The target is a bacterial PTS EIIB type-4 domain-containing protein, or possibly one domain of it. Its binding site is made of helices and neighbouring loops, and its partner is a helical minibinder of 71 residues. All structures and outcomes here are computed, and none is measured in an experiment.

Target sequence: MSKPAAFLRIDDRLIHGQVIVGWLPEVKPDRLLVVNDKISEDFMRQELMALSVPPEIELKFYSTGEIAAEEVSEHSFILVASPRDAWECLQKGIAPRRFNVGGMHSRDDKEEIFEALHVDNEDRRYFDMILDLGIAPVFQPTPQNEPMPLGDIL

Starting binder: MIRPEDYPRLRGLSPEEIDREMEERVRRAKPLVERFKERKRRGGDLEELEELMEEVDEHFEIYAFLYELRQ

Backbone model:
Amino acid sequence: MSKPAAFLRIDDRLIHGQVIVGWLPEVKPDRLLVVNDKISEDFMRQELMALSVPPEIELKFYSTGEIAAEEVSEHSFILVASPRDAWECLQKGIAPRRFNVGGMHSRDDKEEIFEALHVDNEDRRYFDMILDLGIAPVFQPTPQNEPMPLGDIL
Amino acid sequence: MIRPEDYPRLRGLSPEEIDREMEERVRRAKPLVERFKERKRRGGDLEELEELMEEVDEHFEIYAFLYELRQ
């Protein structure tokens, strides 16, 4: 029914230094699955992102419509850019052992909680829905940062 | 991260200039990634690895911004 994954991270920059240097060595996944509609169509940007990923990690790109539970293993690291996209993965039956909130830097109408954590009402709604599934997001940009359960700060 | 003062300059580029700048970002990023991989294999410390990846990230962010402008 559900497919366990090692790690799901919300990071609006997707693959960047905090992931490459920090989280990949910490999680040690066999697969890095980027789920993002724009990136799934941007092959040059996919190629650039792949440059930094260690060769022992299989990097795959999906749209939110393409991602399926059979693509996921208990050693998978899933990257999404928003709580909405995280929710889409969860609705497909993906069950992360750790749910990380690493970076949400959008501004516009969003409330700044921390420099790396901005939320609006839609984000809050999706986080509430995720919490209702019994999944507890943890805000932690890097492994060296103090982990903060999202329910304690939102 | 793209500095706020760089946005007007990047937005002012012609399509041909955007294409050249995107190619330049790839050209500059590749040797930095290779240096990052080499330092990682030799056990480079965390600060060195982070600094190299920050440099790489800047090129990728500029590339991504220009790609969106090109659309």
């Amino acid at each position: 029914m559900s497919k366990p994954a090692a790690f799901l991270r919300i990071d609006d920059r997707l693959i960047h230094g905090q992931v490459i240097v920090g989280w990949l060595p910490e999680v040690k996944p066999d697969r890095l699955l980027v789920v993002n509609d724009k990136i799934s169509e941007d092959f040059m940007r996919q190629e650039l992102m792949a440059l930094s990923v260690p060769p022992e990690i299989e990097l795959k790109f999906y749209s939110t419509g393409e991602i399926a539970a059979e693509e996921v293993s208990e050693h998978s690291f899933i990257l999404v850019a928003s709580p909405r996209d995280a929710w889409e993965c969860l609705q497909k039956g993906i069950a992360p052992r750790r749910f990380n909130v690493g970076g949400m830097h959008s501004r516009d109408d969003k409330e700044e909680i921390f420099e790396a954590l901005h939320v609006d009402n839609e984000d809050r709604r999706y986080f509430d829905m995720i919490l209702d599934l019994g999944i507890a997001p943890v805000f932690q940009p890097t492994p060296q940062n103090e982990p903060m359960p999202l329910g304690d700060i939102l | 991260m793209i500095r706020p003062e760089d946005y007007p300059r990047l937005r002012g580029l012609s399509p041909e200039e955007i294409d050249r700048e995107m190619e330049e970002r790839v050209r500059r990023a590749k040797p930095l990634v290779e240096r990052f991989k080499e330092r990682k294999r030799r056990g480079g410390d965390l600060e060195e690895l982070e600094e190299l990846m920050e440099e790489v990230d800047e090129h990728f962010e500029i590339y991504a911004f220009l790609y969106e402008l090109r659309q």

The binder's second and third helices face the target's His16, Gly17, Ile20, Val21, Asp42, Leu48, Leu51 and Ser52. Each step mutates the template, meaning the best binder so far. Residues belong to the binder unless assigned to the target.

We begin with K30E/F36L/E68D. Phe36 rests on target Ile20 and Val21, while Lys30 and Glu68 graze target Leu51 and Lys38, respectively. Is this variant predicted to bind worse?

Result: Yes, worse. It cannot be placed reliably on the target, so contacts do not tell us which mutation is responsible.

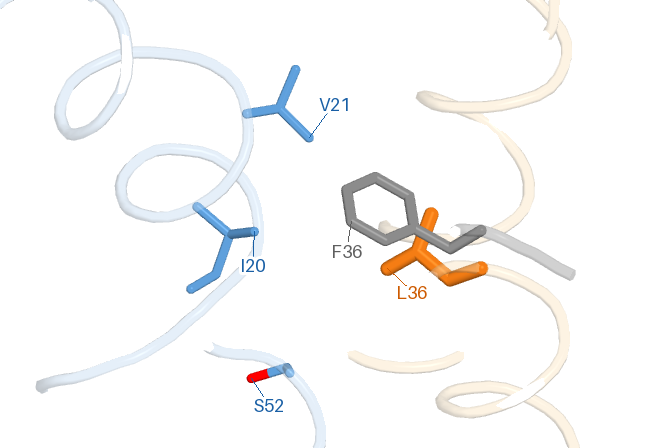
F36L beside target Ile20, Val21 and Ser52, with the old side chain gray, the new one orange and the target blue. The close-ups each come from a single predicted structure, whose polar contacts are dashed; the description keeps to bonds found in a majority of the models.

In helix 3, Phe60 lies against target Leu48, and Glu61 just reaches target Arg13. Is the F60L/E61D variant a weaker or stronger partner?

Result: Stronger, the prediction says, and it becomes the template. Leu60 keeps the leucine contact, while Asp61 and Asp57 both form salt bridges with target Arg13. Better charge pairing may explain the gain, though neither mutation is tested alone.

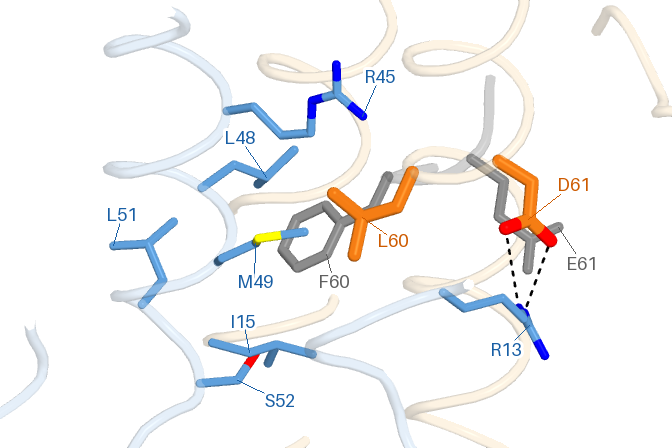
F60L/E61D with target residues including Arg13, Leu48 and Met49.

Lys37, in helix 2, hydrogen-bonds to the backbone of target Leu51. Would you say K37H binds more tightly or more loosely?

Result: Neither; predicted binding is about the same, and the template stays. Histidine makes the same backbone bond, which is probably why it can stand in.

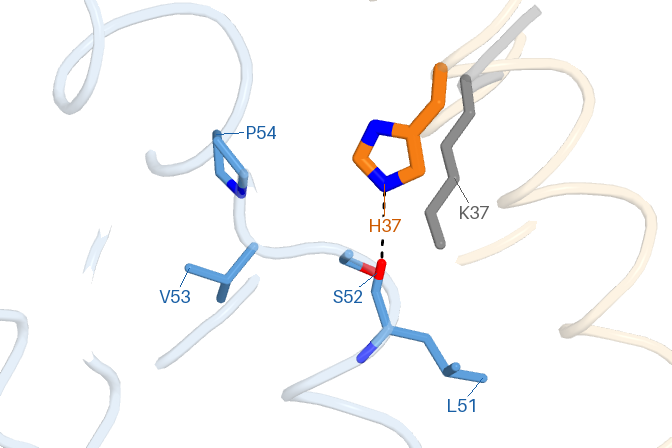
K37H near target Leu51, Ser52, Val53 and Pro54.

Glu23 touches target Met44, Leu49 meets target Val21, and Asp61 pairs with target Arg13. What happens when the binder carries E23S/L49F/D61Q?

Result: Predicted binding deteriorates sharply. Phe49 keeps its contact, but Ser23 has no stable partner, and Met53 leaves target Ile20 and Val21. Neutral Gln61 still touches target Arg13, yet the salt bridges from positions 57 and 61 disappear. Lost charge pairing and lost packing may both contribute.

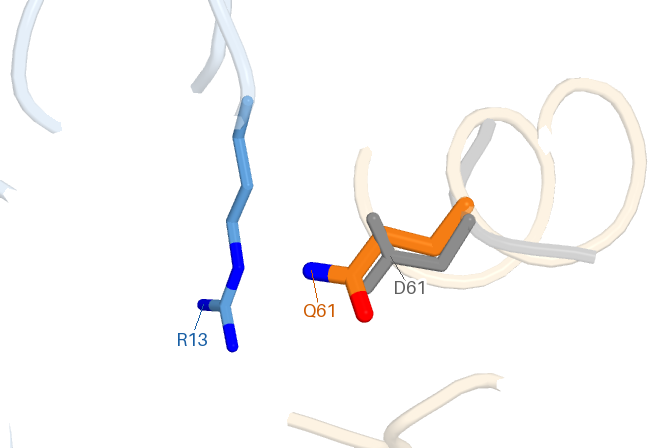
D61Q beside target Arg13.

Phe36 covers target Ile20 and Val21, Lys40 brushes target Pro54, and Ala64 brushes target Arg45. Is F36W/K40D/A64T expected to increase affinity?

Result: No; a large decrease is expected. Trp36 keeps the same partners and Asp40 has none, while Thr64 and Tyr63 gain hydrogen bonds to target Arg45. These contacts do not explain the drop, and they show that added bonds need not mean a better design.

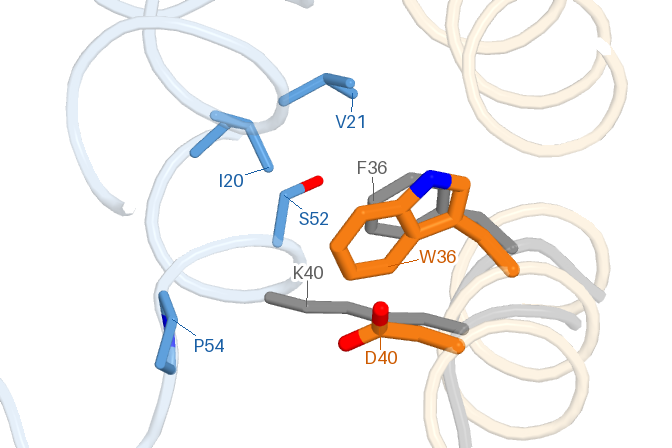
F36W/K40D with target Ile20, Val21, Ser52 and Pro54.

Val33, in helix 2, sits against target Leu51. Is V33A harmful or helpful?

Result: Very helpful, by prediction, and this is the new template. Ala33 still touches that leucine, and contacts appear elsewhere: Val26 with target Glu47, Phe36 with target Ser52, and Leu60 with target Met49. Glu68 loses its packing against target Lys38. The smaller side chain plausibly lets the helices settle closer to the target.

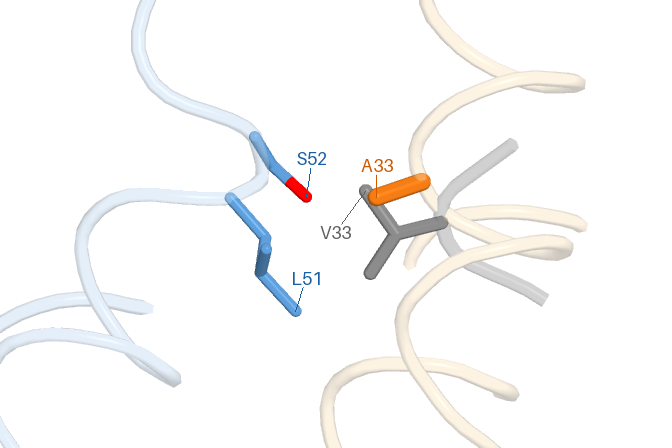
V33A beside target Leu51 and Ser52.

Tyr63, in helix 3, lies across target Asp42, Met44, Arg45 and Leu48, hydrogen-bonding to the aspartate and to the arginine's backbone. Is the Y63A variant predicted to bind worse?

Result: Yes, worse. Ala63 makes no lasting contact, and Val26 loses target Met44. A methyl group presumably cannot replace the broad ring and its hydroxyl.

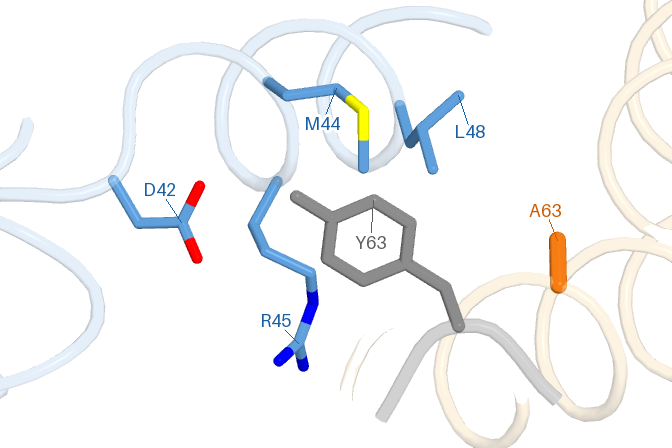
Y63A with target Asp42, Met44, Arg45 and Leu48.

Lys30, in helix 2, now forms a salt bridge with target Glu47 and leans on target Leu51. Is the K30I variant a weaker or stronger partner?

Result: Much weaker, as modelled. Ile30 keeps the leucine contact but cannot pair with the acid. Although Lys37 and Glu68 gain some packing, Glu23, Val26 and Leu60 lose target Met44, Glu47 and Met49, respectively. The missing charge is a likely cause, perhaps along with isoleucine's branched shape.

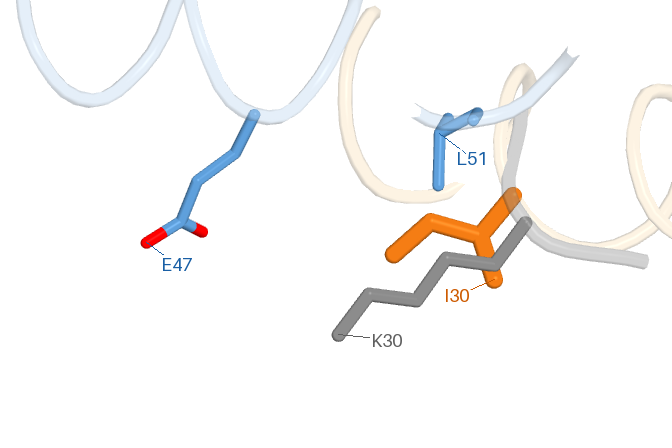
K30I beside target Glu47 and Leu51.

Consider the same Lys30 together with Glu21, which has no regular target partner. Does E21G/K30R bind more tightly or more loosely than the template?

Result: Neither; it is predicted to bind about as well and is not kept. Gly21 stays out of contact, Arg30 preserves both the salt bridge and the leucine contact, and Tyr67 picks up target Lys38. This suggests that position 30 suits a long, positive side chain.

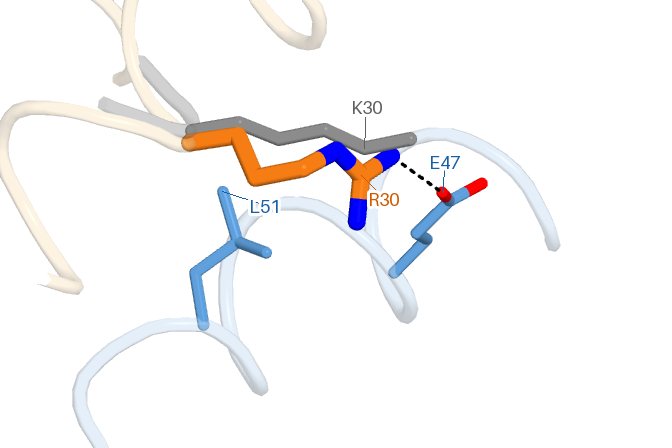
K30R beside target Glu47 and Leu51.

Asp57, in helix 3, touches target His16 and hydrogen-bonds to the backbone of target Gly17. Glu68 pairs with target Lys38, and Met1 has no stable contact. What happens with M1Y/D57L/E68D?

Result: Predicted binding deteriorates greatly, and no dependable arrangement of the complex emerges. Leucine's side chain cannot make aspartate's hydrogen bond, which is one possible cause, but the other mutations cannot be excluded.

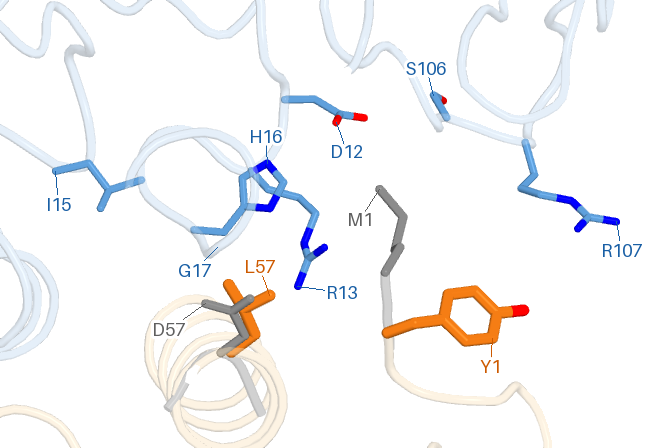
M1Y/D57L laid onto the template's pose, with target residues including Arg13, His16 and Gly17.

Phe36 contacts target Ile20, Val21 and Ser52, while Lys37 and Asp57 bond to the target backbone at Leu51 and Gly17. Is F36Y/K37Q/D57A expected to increase affinity?

Result: No; a steep decrease is expected, and the binder's placement is again uncertain. Both variants lacking Asp57 fare badly, which hints that its hydrogen bond matters, although neither isolates it.

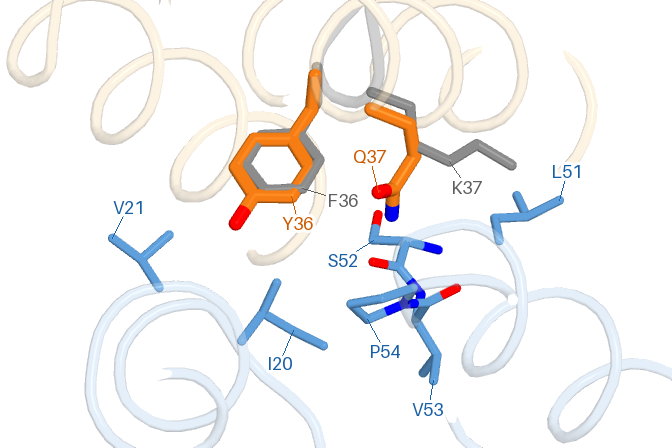
F36Y/K37Q laid onto the template's pose, with target residues including Ile20, Val21 and Leu51.

Pro8, in helix 1, has no target partner. In helix 2, Arg25 skims target Leu48, and Lys37 bonds to the backbone of target Leu51. Is P8A/R25Q/K37H harmful or helpful?

Result: Helpful, according to the prediction, and all three enter the template. Ala8 and Gln25 add no contacts. His37 keeps the backbone bond and gains target Ser52, which Phe36 gives up. Since K37H alone is neutral on an earlier template, the source of the gain is unclear.

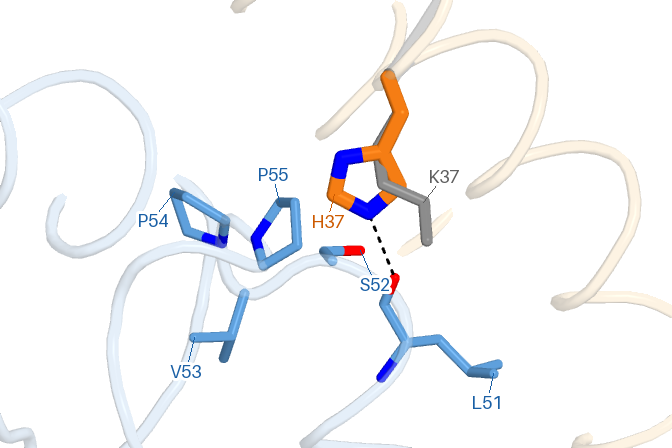
K37H with target Leu51 through Pro55.

Arg39, in helix 2, makes no persistent contact with the target. Is the R39E variant predicted to bind worse?

Result: No, about equally, so the template stands. Glu39 also lacks a partner, which probably explains why reversing the charge is tolerated, even though Leu49 slips off target Val21.

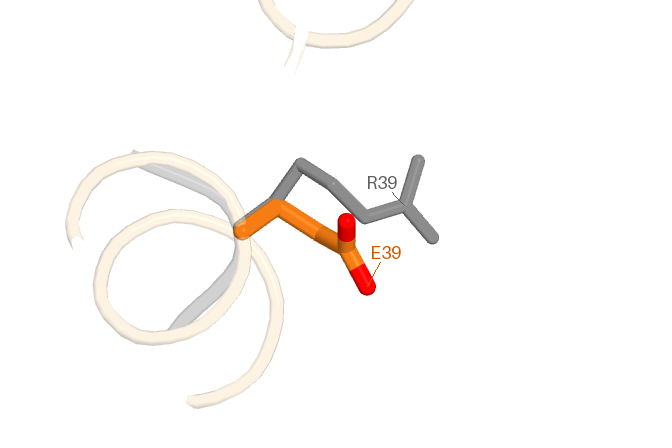
R39E, with no target residue near enough to draw.

Ala33 rests against target Leu51. Is the A33V variant a weaker or stronger partner?

Result: Far weaker, as computed. Val33 still meets the leucine, but Val26 loses target Glu47. This mirrors V33A and supports the idea that extra bulk here holds helix 2 away from the target.

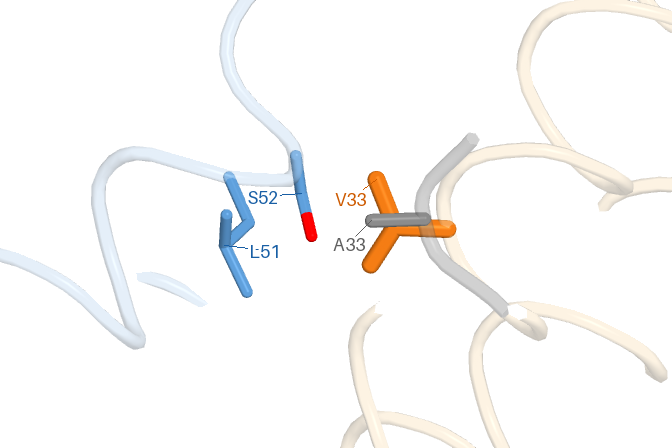
A33V beside target Leu51 and Ser52.

His37 engages the backbone of target Leu51 and touches target Ser52. Met53 nestles among target Gly17, Ile20, Val21 and Ser52, and Leu60 meets target Leu48 and Met49. Does H37M/M53Q/L60F bind more tightly or more loosely?

Result: More loosely, the prediction says. Gln53 keeps its neighbours and hydrogen-bonds to target Ser52, and Phe60 adds target Arg45. However, Met37 lacks the backbone bond, Val26 loses target Leu48, and Leu46 loses target Val21. These losses, or a polar glutamine among hydrophobic groups, may outweigh the gains.

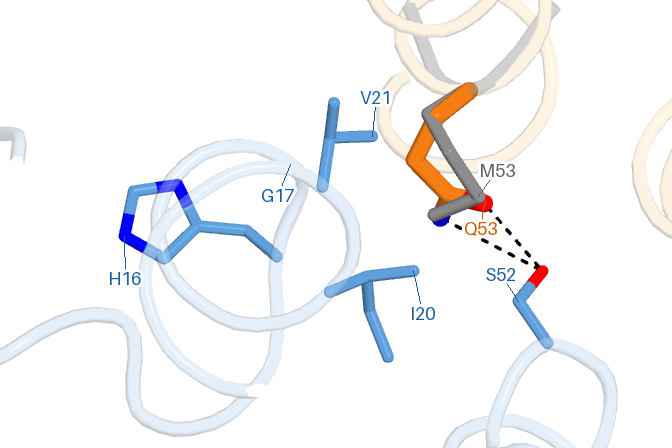
M53Q with target His16, Gly17, Ile20, Val21 and Ser52.

Ala29, in helix 2, lightly touches target Leu48 and Leu51. What happens when the binder carries A29V?

Result: Predicted binding falls steeply. Val29 touches those leucines just as lightly, while Val26 loses target Glu47 and Tyr67 loses target Arg45. As at position 33, one turn away, a branched side chain may disturb how the binder seats.

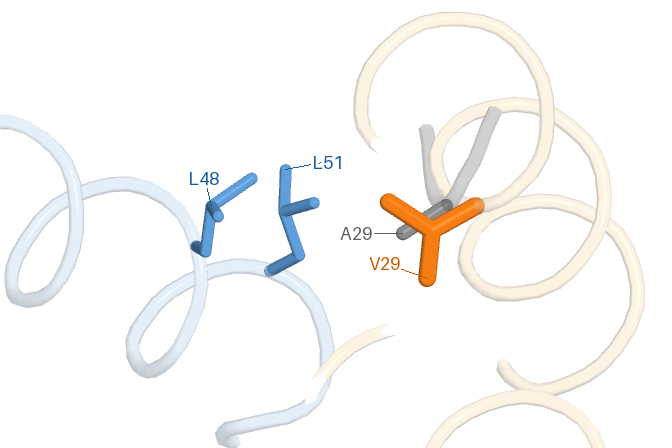
A29V beside target Leu48 and Leu51.

The best design overall carries P8A/R25Q/V33A/K37H/F60L/E61D. It is predicted to bind far better than the starting binder, and its interface is modelled with confidence.

Final binder: MIRPEDYARLRGLSPEEIDREMEEQVRRAKPLAERFHERKRRGGDLEELEELMEEVDEHLDIYAFLYELRQ

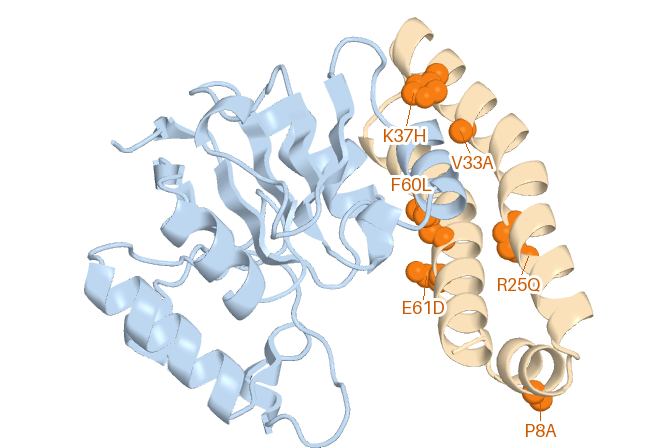
The final complex, with the target pale blue, the binder pale orange and side chains changed from the start as orange spheres.

So what does this target want? On helix 2, the predictions favor small alanines at 29 and 33 near target Leu51, and lysine or arginine at 30 to pair with target Glu47. They also favor histidine or lysine at 37 to bond with the target backbone. Hydrophobic Phe36 and Met53 cover target Ile20 and Val21, and Val26 and Leu60 cover target Leu48, though none of these is tested alone.

On helix 3, the predictions favor Tyr63 for its ring and hydroxyl. Less directly, they favor Asp57 at the backbone of target Gly17, with Asp61 and Glu68 facing target Arg13 and Lys38. They argue against valine at 29 or 33, losing the positive charge at 30, trimming Tyr63, and combinations that remove the acids at 57 or 61.